The target is a group-specific protein from Bacillaceae: MPEKEKVLKIKEFSDDIVRKVLHDEYSPDAHSLKNVVELLSRSVYDLSEMYLNDQCNHEETLKGTLAKMKIACNTVDQNRIKTP

The starting binder is a nanobody, numbered sequentially along its chain: EVQLVESGGGLVQAGGSLRLFCAASGFTVSDYIMAWLRQAPGKRREWVALITPGGGTDYAKSVKDRFTISRDNAKNTVSLQMNSLKPEDTAIYFCAKDESIGISAGLSWGQGTQVTVSS

Structure prediction before any mutation:
């Protein structure tokens, strides 16, 4: 997958997470929120390092970031279902 | 057909070690991002570790420096070495494959293997 397509997918996951988190039925527990926050923070860290460091391996950084965004999005999806 | 089978779970005393294995069939593990997730009783599934095709790794802060993810391409397996285990590590552990199709189905995973850490 070309670099631009990975960046586009990362942007799409970010948009999707925001929309889901702002939904009225979003009902996370504290543990799930901490996990999502960590994954997103690490994703921002990786992208910042890629921008700042000319020696950074873009391909591996983007693969790792994409994986973290997918996991975060799945975690948000799991939190959409309110238990009785 | 893609299949992931986790094994190596069990009961261990706090401070002990376990090694989990994920046997994959229907795809080559080195072509995909592979991950370990876990689900503790009464909690939602959380991320533990990942490994990229190029061998890059990353870990949740709660397990960093205690857990190591690795890959054996000849056996088509992914492993999770868990050291200095704590009761808080008690969970069902799942191996996951990064799916390239479908946002809500972005990961596939197996049935899981139970890890229980006694104090």
């Amino acid at each position: 997958m070309p670099e631009k397509e990975k960046v586009l997918k990362i942007k799409e996951f970010s948009d999707d997470i925001v929309r889901k988190v702002l939904h009225d039925e979003y009902s996370p527990d504290a543990h799930s929120l901490k996990n999502v926050v960590e994954l997103l923070s690490r994703s921002v860290y990786d992208l910042s390092e890629m921008y700042l460091n000319d020696q950074c391996n873009h391909e591996e950084t983007l693969k790792g970031t994409l994986a973290k965004m997918k996991i975060a999005c799945n975690t948000v999806d799991q939190n959409r279902i309110k238990t009785p | 057909e893609v299949q992931l089978v986790e094994s190596g779970g069990g009961l261990v005393q706090a401070g002990g070690s376990l090694r989990l294995f994920c046997a994959a069939s229907g795809f080559t593990v080195s072509d995909y991002i592979m991950a370990w997730l876990r689900q503790a009783p009464g909690k939602r599934r959380e991320w533990v570790a990942l490994i990229t095709p190029g061998g890059g790794t990353d870990y949740a802060k709660s397990v960093k420096d205690r857990f190591t993810i690795s890959r054996d391409n000849a056996k088509n397996t992914v492993s999770l070495q868990m050291n200095s285990l704590k009761p808080e590590d008690t969970a069902i552990y799942f191996c996951a494959k990064d799916e390239s199709i479908g946002i809500s189905a972005g990961l596939s995973w197996g049935q899981g293997t139970q890890v229980t850490v006694s104090s």

Every structure and binding outcome here is predicted, and none is measured.

## Trial 1: positions 53 and 54

P to T at position 53 and G to Y at position 54: predicted binding deteriorates versus the starting design. In the binder's CDR2 loop, P53 grazes target K63, and the G54 backbone hydrogen-bonds to target E60. The variant cannot be placed reliably, so its contacts are unknown. The starting design remains the current lead.

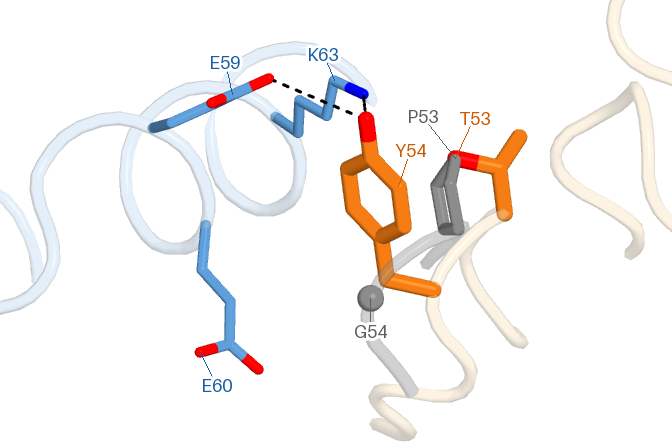
P to T at position 53 and G to Y at position 54, with old side chains gray, new ones orange, and target E59, E60 and K63 blue. Dashes in these pictures mark polar contacts in a single prediction; only those that persist from model to model count as bonds in the text.

## Trial 2: positions 58 and 104

Per the model, D to K at position 58 with S to G at position 104 probably impairs recognition of the target. D58 in CDR2 forms salt bridges with target R42 and K68, while S104 in CDR3 brushes target D77. No dependable complex emerges, plausibly because lysine brings positive charge toward positive partners. Neither replacement is kept.

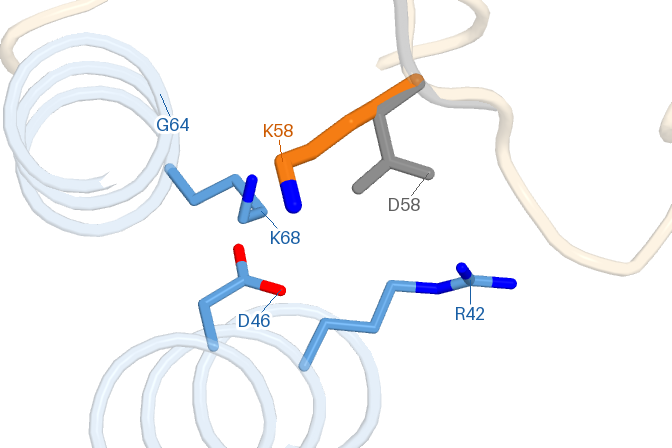
D to K at position 58, overlaid on the earlier pose beside target R42, D46, G64 and K68.

## Trial 3: positions 53, 98 and 101

Here P to T at position 53, D to E at position 98 and I to P at position 101 are examined. Predicted binding is greatly enhanced, and this becomes the current lead.

Binder T53 grazes target K63 as proline does. In CDR3, E98 keeps the salt bridge to target K70, and P101 lightly touches target M1, K9 and K70, where isoleucine has no lasting contact. The binder's S100 backbone gains a hydrogen bond to target K70, and its L50 and T52 settle against target K68 and K63, respectively. Framework R44 loses its salt bridge to target D29 and its hydrogen bond to the target's Q78 backbone. Glutamate's longer reach and proline's rigidity may seat CDR3 better.

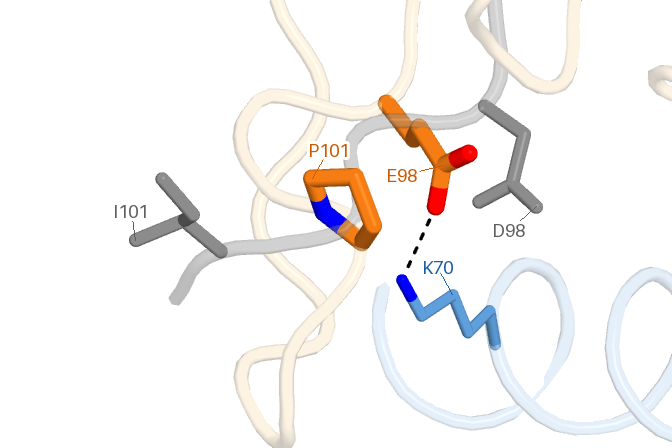
D to E at position 98 and I to P at position 101, with target K70.

## Trial 4: positions 103, 104 and 107

Once I to L at position 103, S to G at position 104 and L to S at position 107 are introduced, the modelled interaction weakens sharply. In the current lead's CDR3, I103 and S104 skim the area around target F13, while L107 rests against target N74. The variant has no reliable placement, perhaps because serine cannot supply leucine's packing.

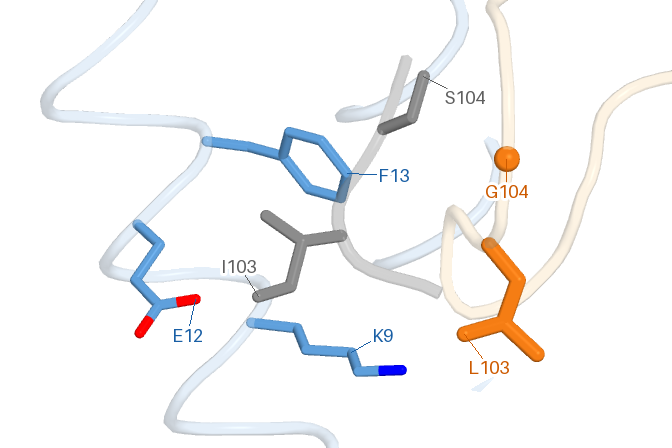
I to L at position 103 and S to G at position 104, overlaid on the earlier pose beside target K9, E12 and F13.

## Trial 5: positions 98 and 101

The variant with E to D at position 98 and P to I at position 101 has much lower predicted affinity than the current lead. Both binder residues adjoin target K70, and reverting them leaves no convincing complex. Only T53 now distinguishes this binder from the start, so the gain in trial 3 appears to need E98, P101 or both.

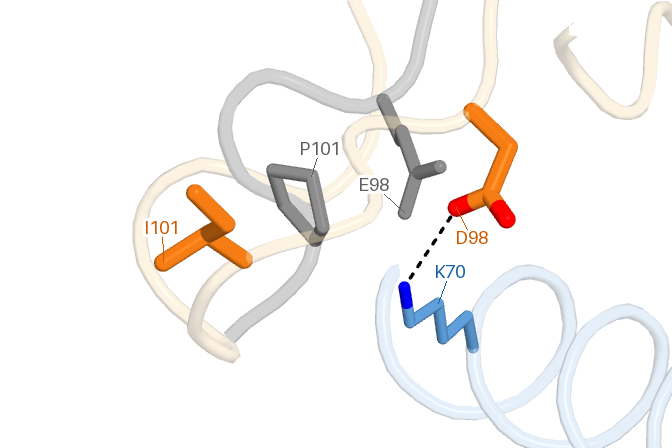
E to D at position 98 and P to I at position 101, with target K70.

## Trial 6: positions 98 and 102

As a result of E to N at position 98 and G to M at position 102, predicted affinity decreases steeply. The current lead holds target K70 through the charge of E98 and the backbone of G102. Asparagine is neutral, and methionine may restrict the loop's shape, though the new arrangement is too uncertain to confirm either explanation.

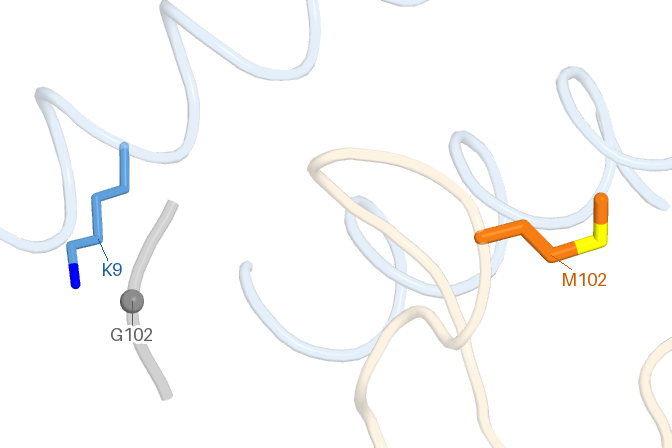
G to M at position 102, overlaid on the earlier pose beside target K9.

## Trial 7: positions 59 and 104

Y to L at position 59 and S to G at position 104: predicted binding improves over the current lead, and both replacements are carried forward. In CDR2, residue 59 hydrogen-bonds to target R42 through its backbone with either side chain. Binder G104, like serine, brushes target F13 and K70. These unchanged contacts do not explain the gain.

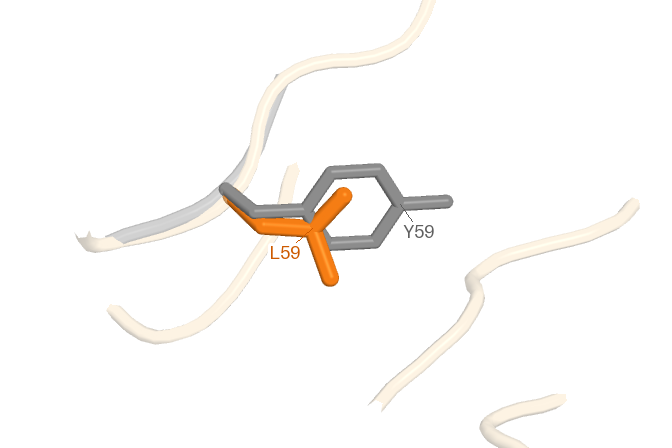
Y to L at position 59, with no target residue near enough to draw.

## Trial 8: positions 104, 105 and 107

Per the model, G to D at position 104, A to W at position 105 and L to S at position 107 probably impair recognition severely. Binder A105 nestles against target C73, its backbone hydrogen-bonded to target N74. Tryptophan trades these contacts for packing against target A67, K70 and I71. Binder S107 loses leucine's contact with target N74, which binder D104 only grazes. A looser hold on that residue may outweigh the new packing.

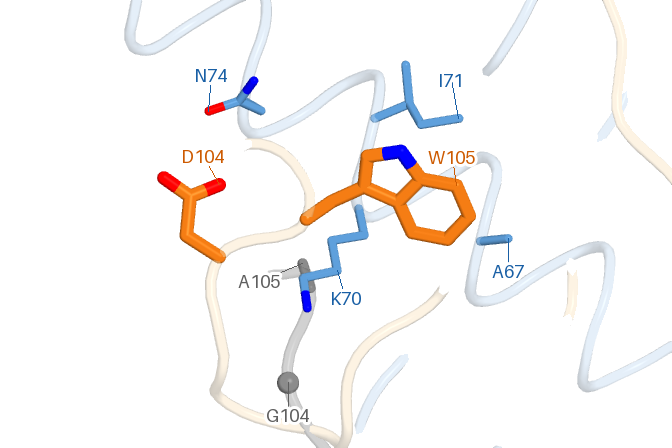
G to D at position 104 and A to W at position 105, with the old binder overlaid on the new pose beside target A67, K70, I71 and N74.

## Trial 9: positions 58 and 104

Here D to F at position 58 and G to A at position 104 are examined. Predicted binding is greatly diminished. Binder A104 keeps glycine's light contacts, but F58 lies against target G64 without the salt bridges to target R42 and K68. Their loss is the likelier cause, even though aspartate sits near the like-charged target D46.

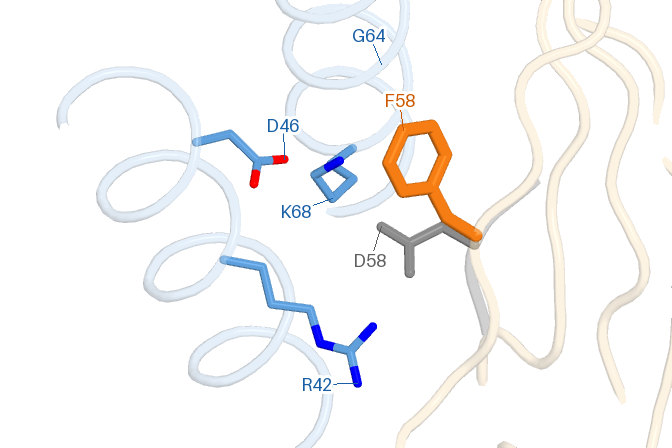
D to F at position 58, with target R42, D46, G64 and K68.

## Trial 10: positions 59, 101 and 103

Once L to Y at position 59, P to I at position 101 and I to L at position 103 are introduced, the modelled interaction weakens. Binder Y59 retains the backbone bond to target R42. Both CDR3 positions lose their light touch on target K70, with I101 grazing target K9 instead. Such small contact changes leave the cause unclear.

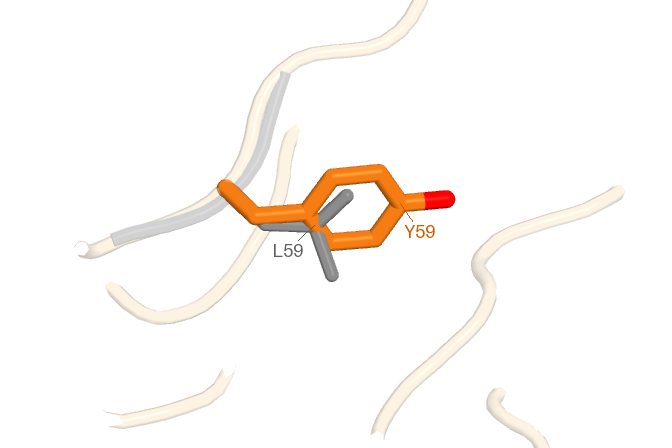
L to Y at position 59, with no target residue near enough to draw.

## Trial 11: positions 54, 104 and 107

The variant with G to R at position 54, G to Q at position 104 and L to N at position 107 has far lower predicted affinity. It finds no trustworthy placement. Arginine may be repelled by target K63, glutamine may crowd target F13 and K70, and asparagine offers target N74 less nonpolar surface than leucine.

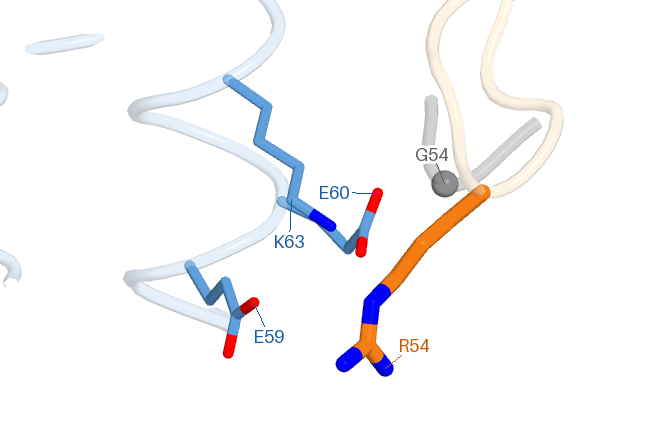
G to R at position 54, overlaid on the earlier pose beside target E59, E60 and K63.

## Trial 12: positions 58, 101 and 107

As a result of D to S at position 58, P to G at position 101 and L to V at position 107, computed affinity decreases sharply. The new contacts cannot be read with confidence. Serine cannot form salt bridges with target R42 and K68, glycine may loosen CDR3, and valine may fall short of target N74.

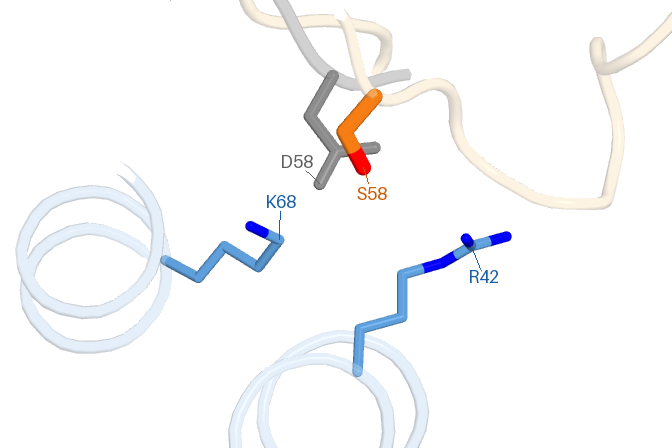
D to S at position 58, with target R42 and K68.

## Trial 13: positions 50, 54 and 101

L to Y at position 50, G to Y at position 54 and P to Q at position 101: predicted binding deteriorates greatly. In CDR2, Y50 keeps leucine's packing against target A67, K68 and I71, adding hydrogen bonds to target K68 and the G64 backbone. Binder Y54 lies across target E59, E60 and K63, and Q101 still grazes target K70. Meanwhile, framework K43 leaves target H31 and framework R44 rearranges its contacts, suggesting that the added bulk disturbs the fit elsewhere.

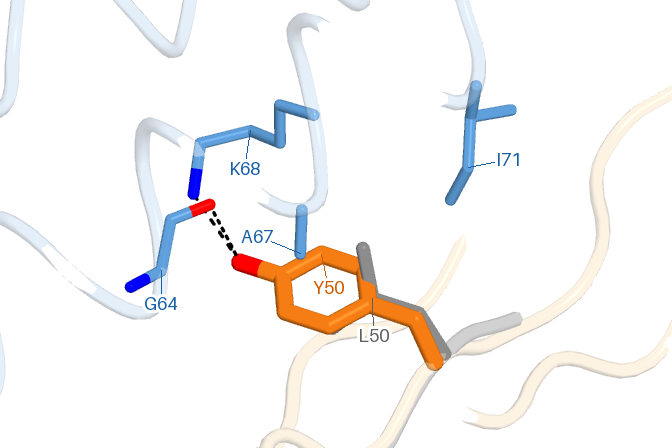
L to Y at position 50, with target G64, A67, K68 and I71.

## Trial 14: positions 100, 101 and 107

Per the model, S to I at position 100, P to E at position 101 and L to F at position 107 probably impair recognition. Binder F107 extends its packing from target N74 to K70 and I71. However, binder I100 loses the backbone hydrogen bond to target K70, and E101 finds no steady partner. The extra packing seems not to compensate.

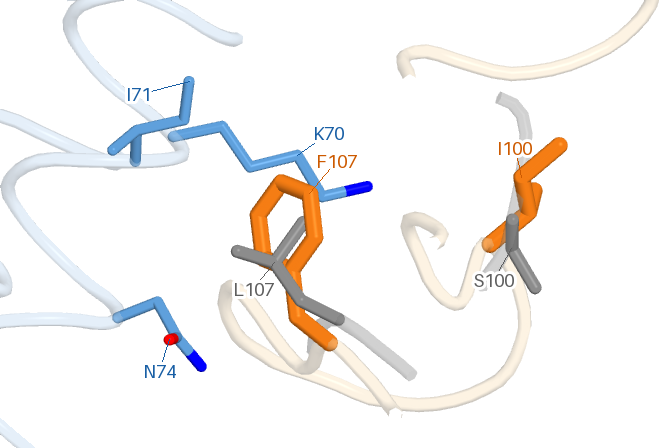
S to I at position 100 and L to F at position 107, with target K70, I71 and N74.

## Trial 15: positions 53 and 54

Here T to E at position 53 and G to H at position 54 are examined. Predicted binding is strongly diminished. Both binder positions go from grazing target K63 to engaging it, E53 by a salt bridge and H54 by packing. Framework K43 leaves target H31 as framework E46 hydrogen-bonds to it. The contacts do not explain so large a decline.

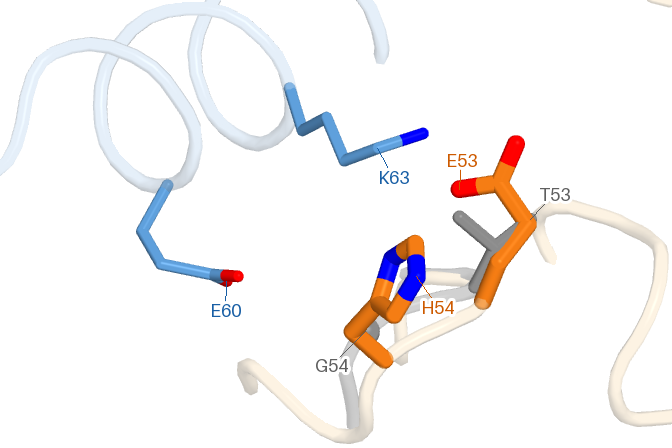
T to E at position 53 and G to H at position 54, with target E60 and K63.

## Trial 16: positions 52, 58 and 105

Once T to H at position 52, D to Q at position 58 and A to Y at position 105 are introduced, the modelled interaction weakens greatly. Binder H52 loses threonine's packing against target K63, and Q58 exchanges salt bridges for hydrogen bonds to target D46 and K68. Binder Y105 reaches target F13, K20 and D77 but loses the backbone bond to target N74. The whole binder shifts, perhaps to accommodate the larger side chains.

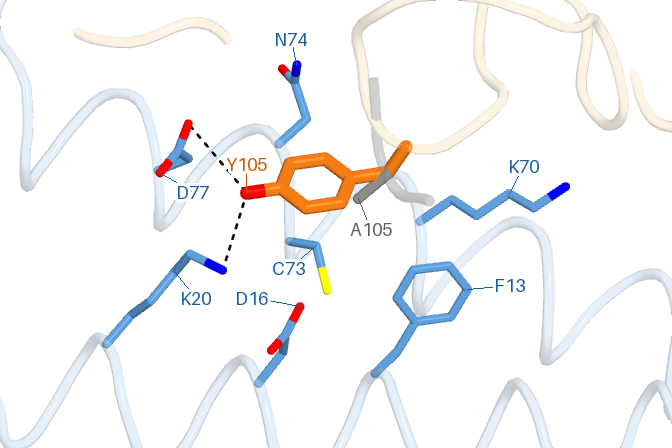
A to Y at position 105, with target residues including F13, K20, C73, N74 and D77.

## Trial 17: positions 52 and 59

The variant with T to L at position 52 and L to Y at position 59 has much lower predicted affinity. Binder Y59 keeps the backbone bond to target R42. Binder L52 adds target G64 to its contact with K63, but binder L50 loses its packing against target K68. A larger residue 52 may nudge CDR2 away from the target helix.

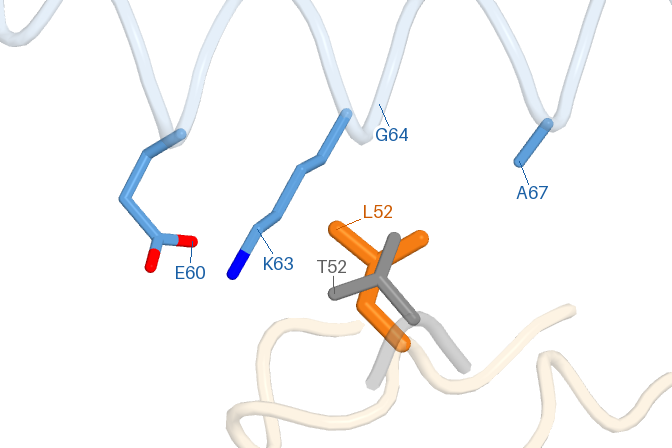
T to L at position 52, with target E60, K63, G64 and A67.

## Trial 18: positions 52, 105 and 106

As a result of T to M at position 52, A to W at position 105 and G to T at position 106, expected affinity decreases steeply. Binder M52 meets target G64 as well as K63. Binder W105 leans on target K70 instead of C73 and N74, and T106 loses glycine's faint contact with target N74. As in trial 8, disengaging from this patch may be costly.

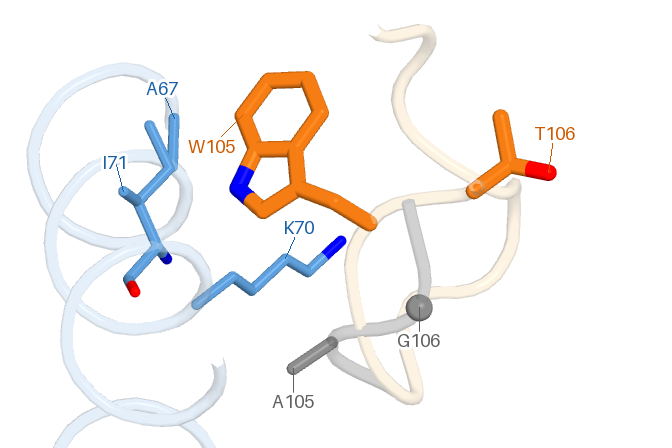
A to W at position 105 and G to T at position 106, with the old binder overlaid on the new pose beside target A67, K70 and I71.

## Trial 19: positions 52, 58 and 100

T to Y at position 52, D to T at position 58 and S to K at position 100: predicted binding deteriorates sharply. No reliable complex is found. Tyrosine may crowd target K63, threonine lacks the charge that pairs with target R42 and K68, and lysine may repel target K70.

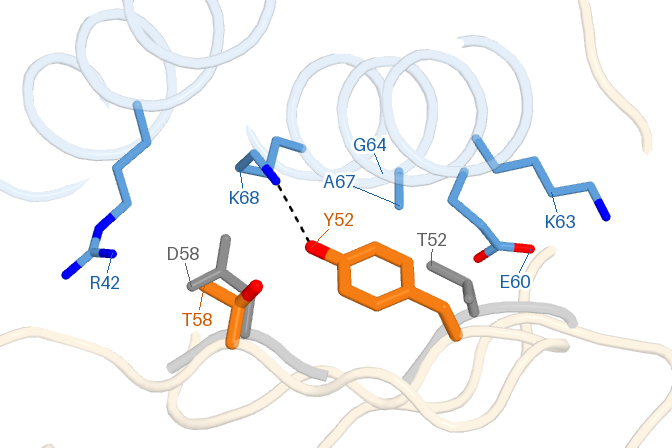
T to Y at position 52 and D to T at position 58, with target residues including R42, K63 and K68.

## What the predictions favor

The best design comes from trial 7 and carries T53, L59, E98, P101 and G104. It is predicted to bind far better than the start, with a confidently modelled interface: EVQLVESGGGLVQAGGSLRLFCAASGFTVSDYIMAWLRQAPGKRREWVALITTGGGTDLAKSVKDRFTISRDNAKNTVSLQMNSLKPEDTAIYFCAKEESPGIGAGLSWGQGTQVTVSS

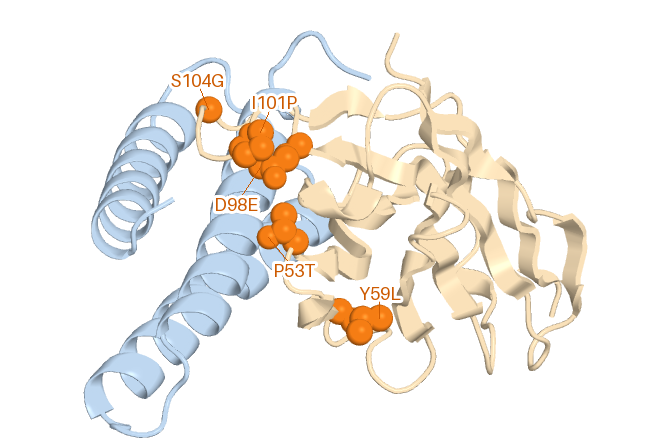
The final complex, with the target pale blue, the binder pale orange, and side chains that differ from the start as orange spheres.

The predictions favor acidic binder residues facing the target's positive charges: D58 for target R42 and K68, and E98 for target K70. They favor pairing E98 with P101, in a loop whose S100 backbone also bonds to that lysine. A small A105 and a nonpolar L107 suit the patch at target C73 and N74, and a compact T52 suits target K63. Binder I33, W47 and L50 supply hydrophobic packing around target L39, A67 and I71. Framework K43, R44, E46, K61 and W109 extend the interface, although these, like I33 and W47, are never varied.

The predictions argue against removing the charge at binder position 58 or 98, adding bulk at 50, 52, 54 or 105, and putting a small or polar residue at 107. Because every trial combines replacements, these individual preferences remain inferences. Added contacts often accompany weaker predicted binding, so the models favor preserving the existing salt bridges at 58 and 98 and the CDR3 backbone hydrogen bonds over covering more surface.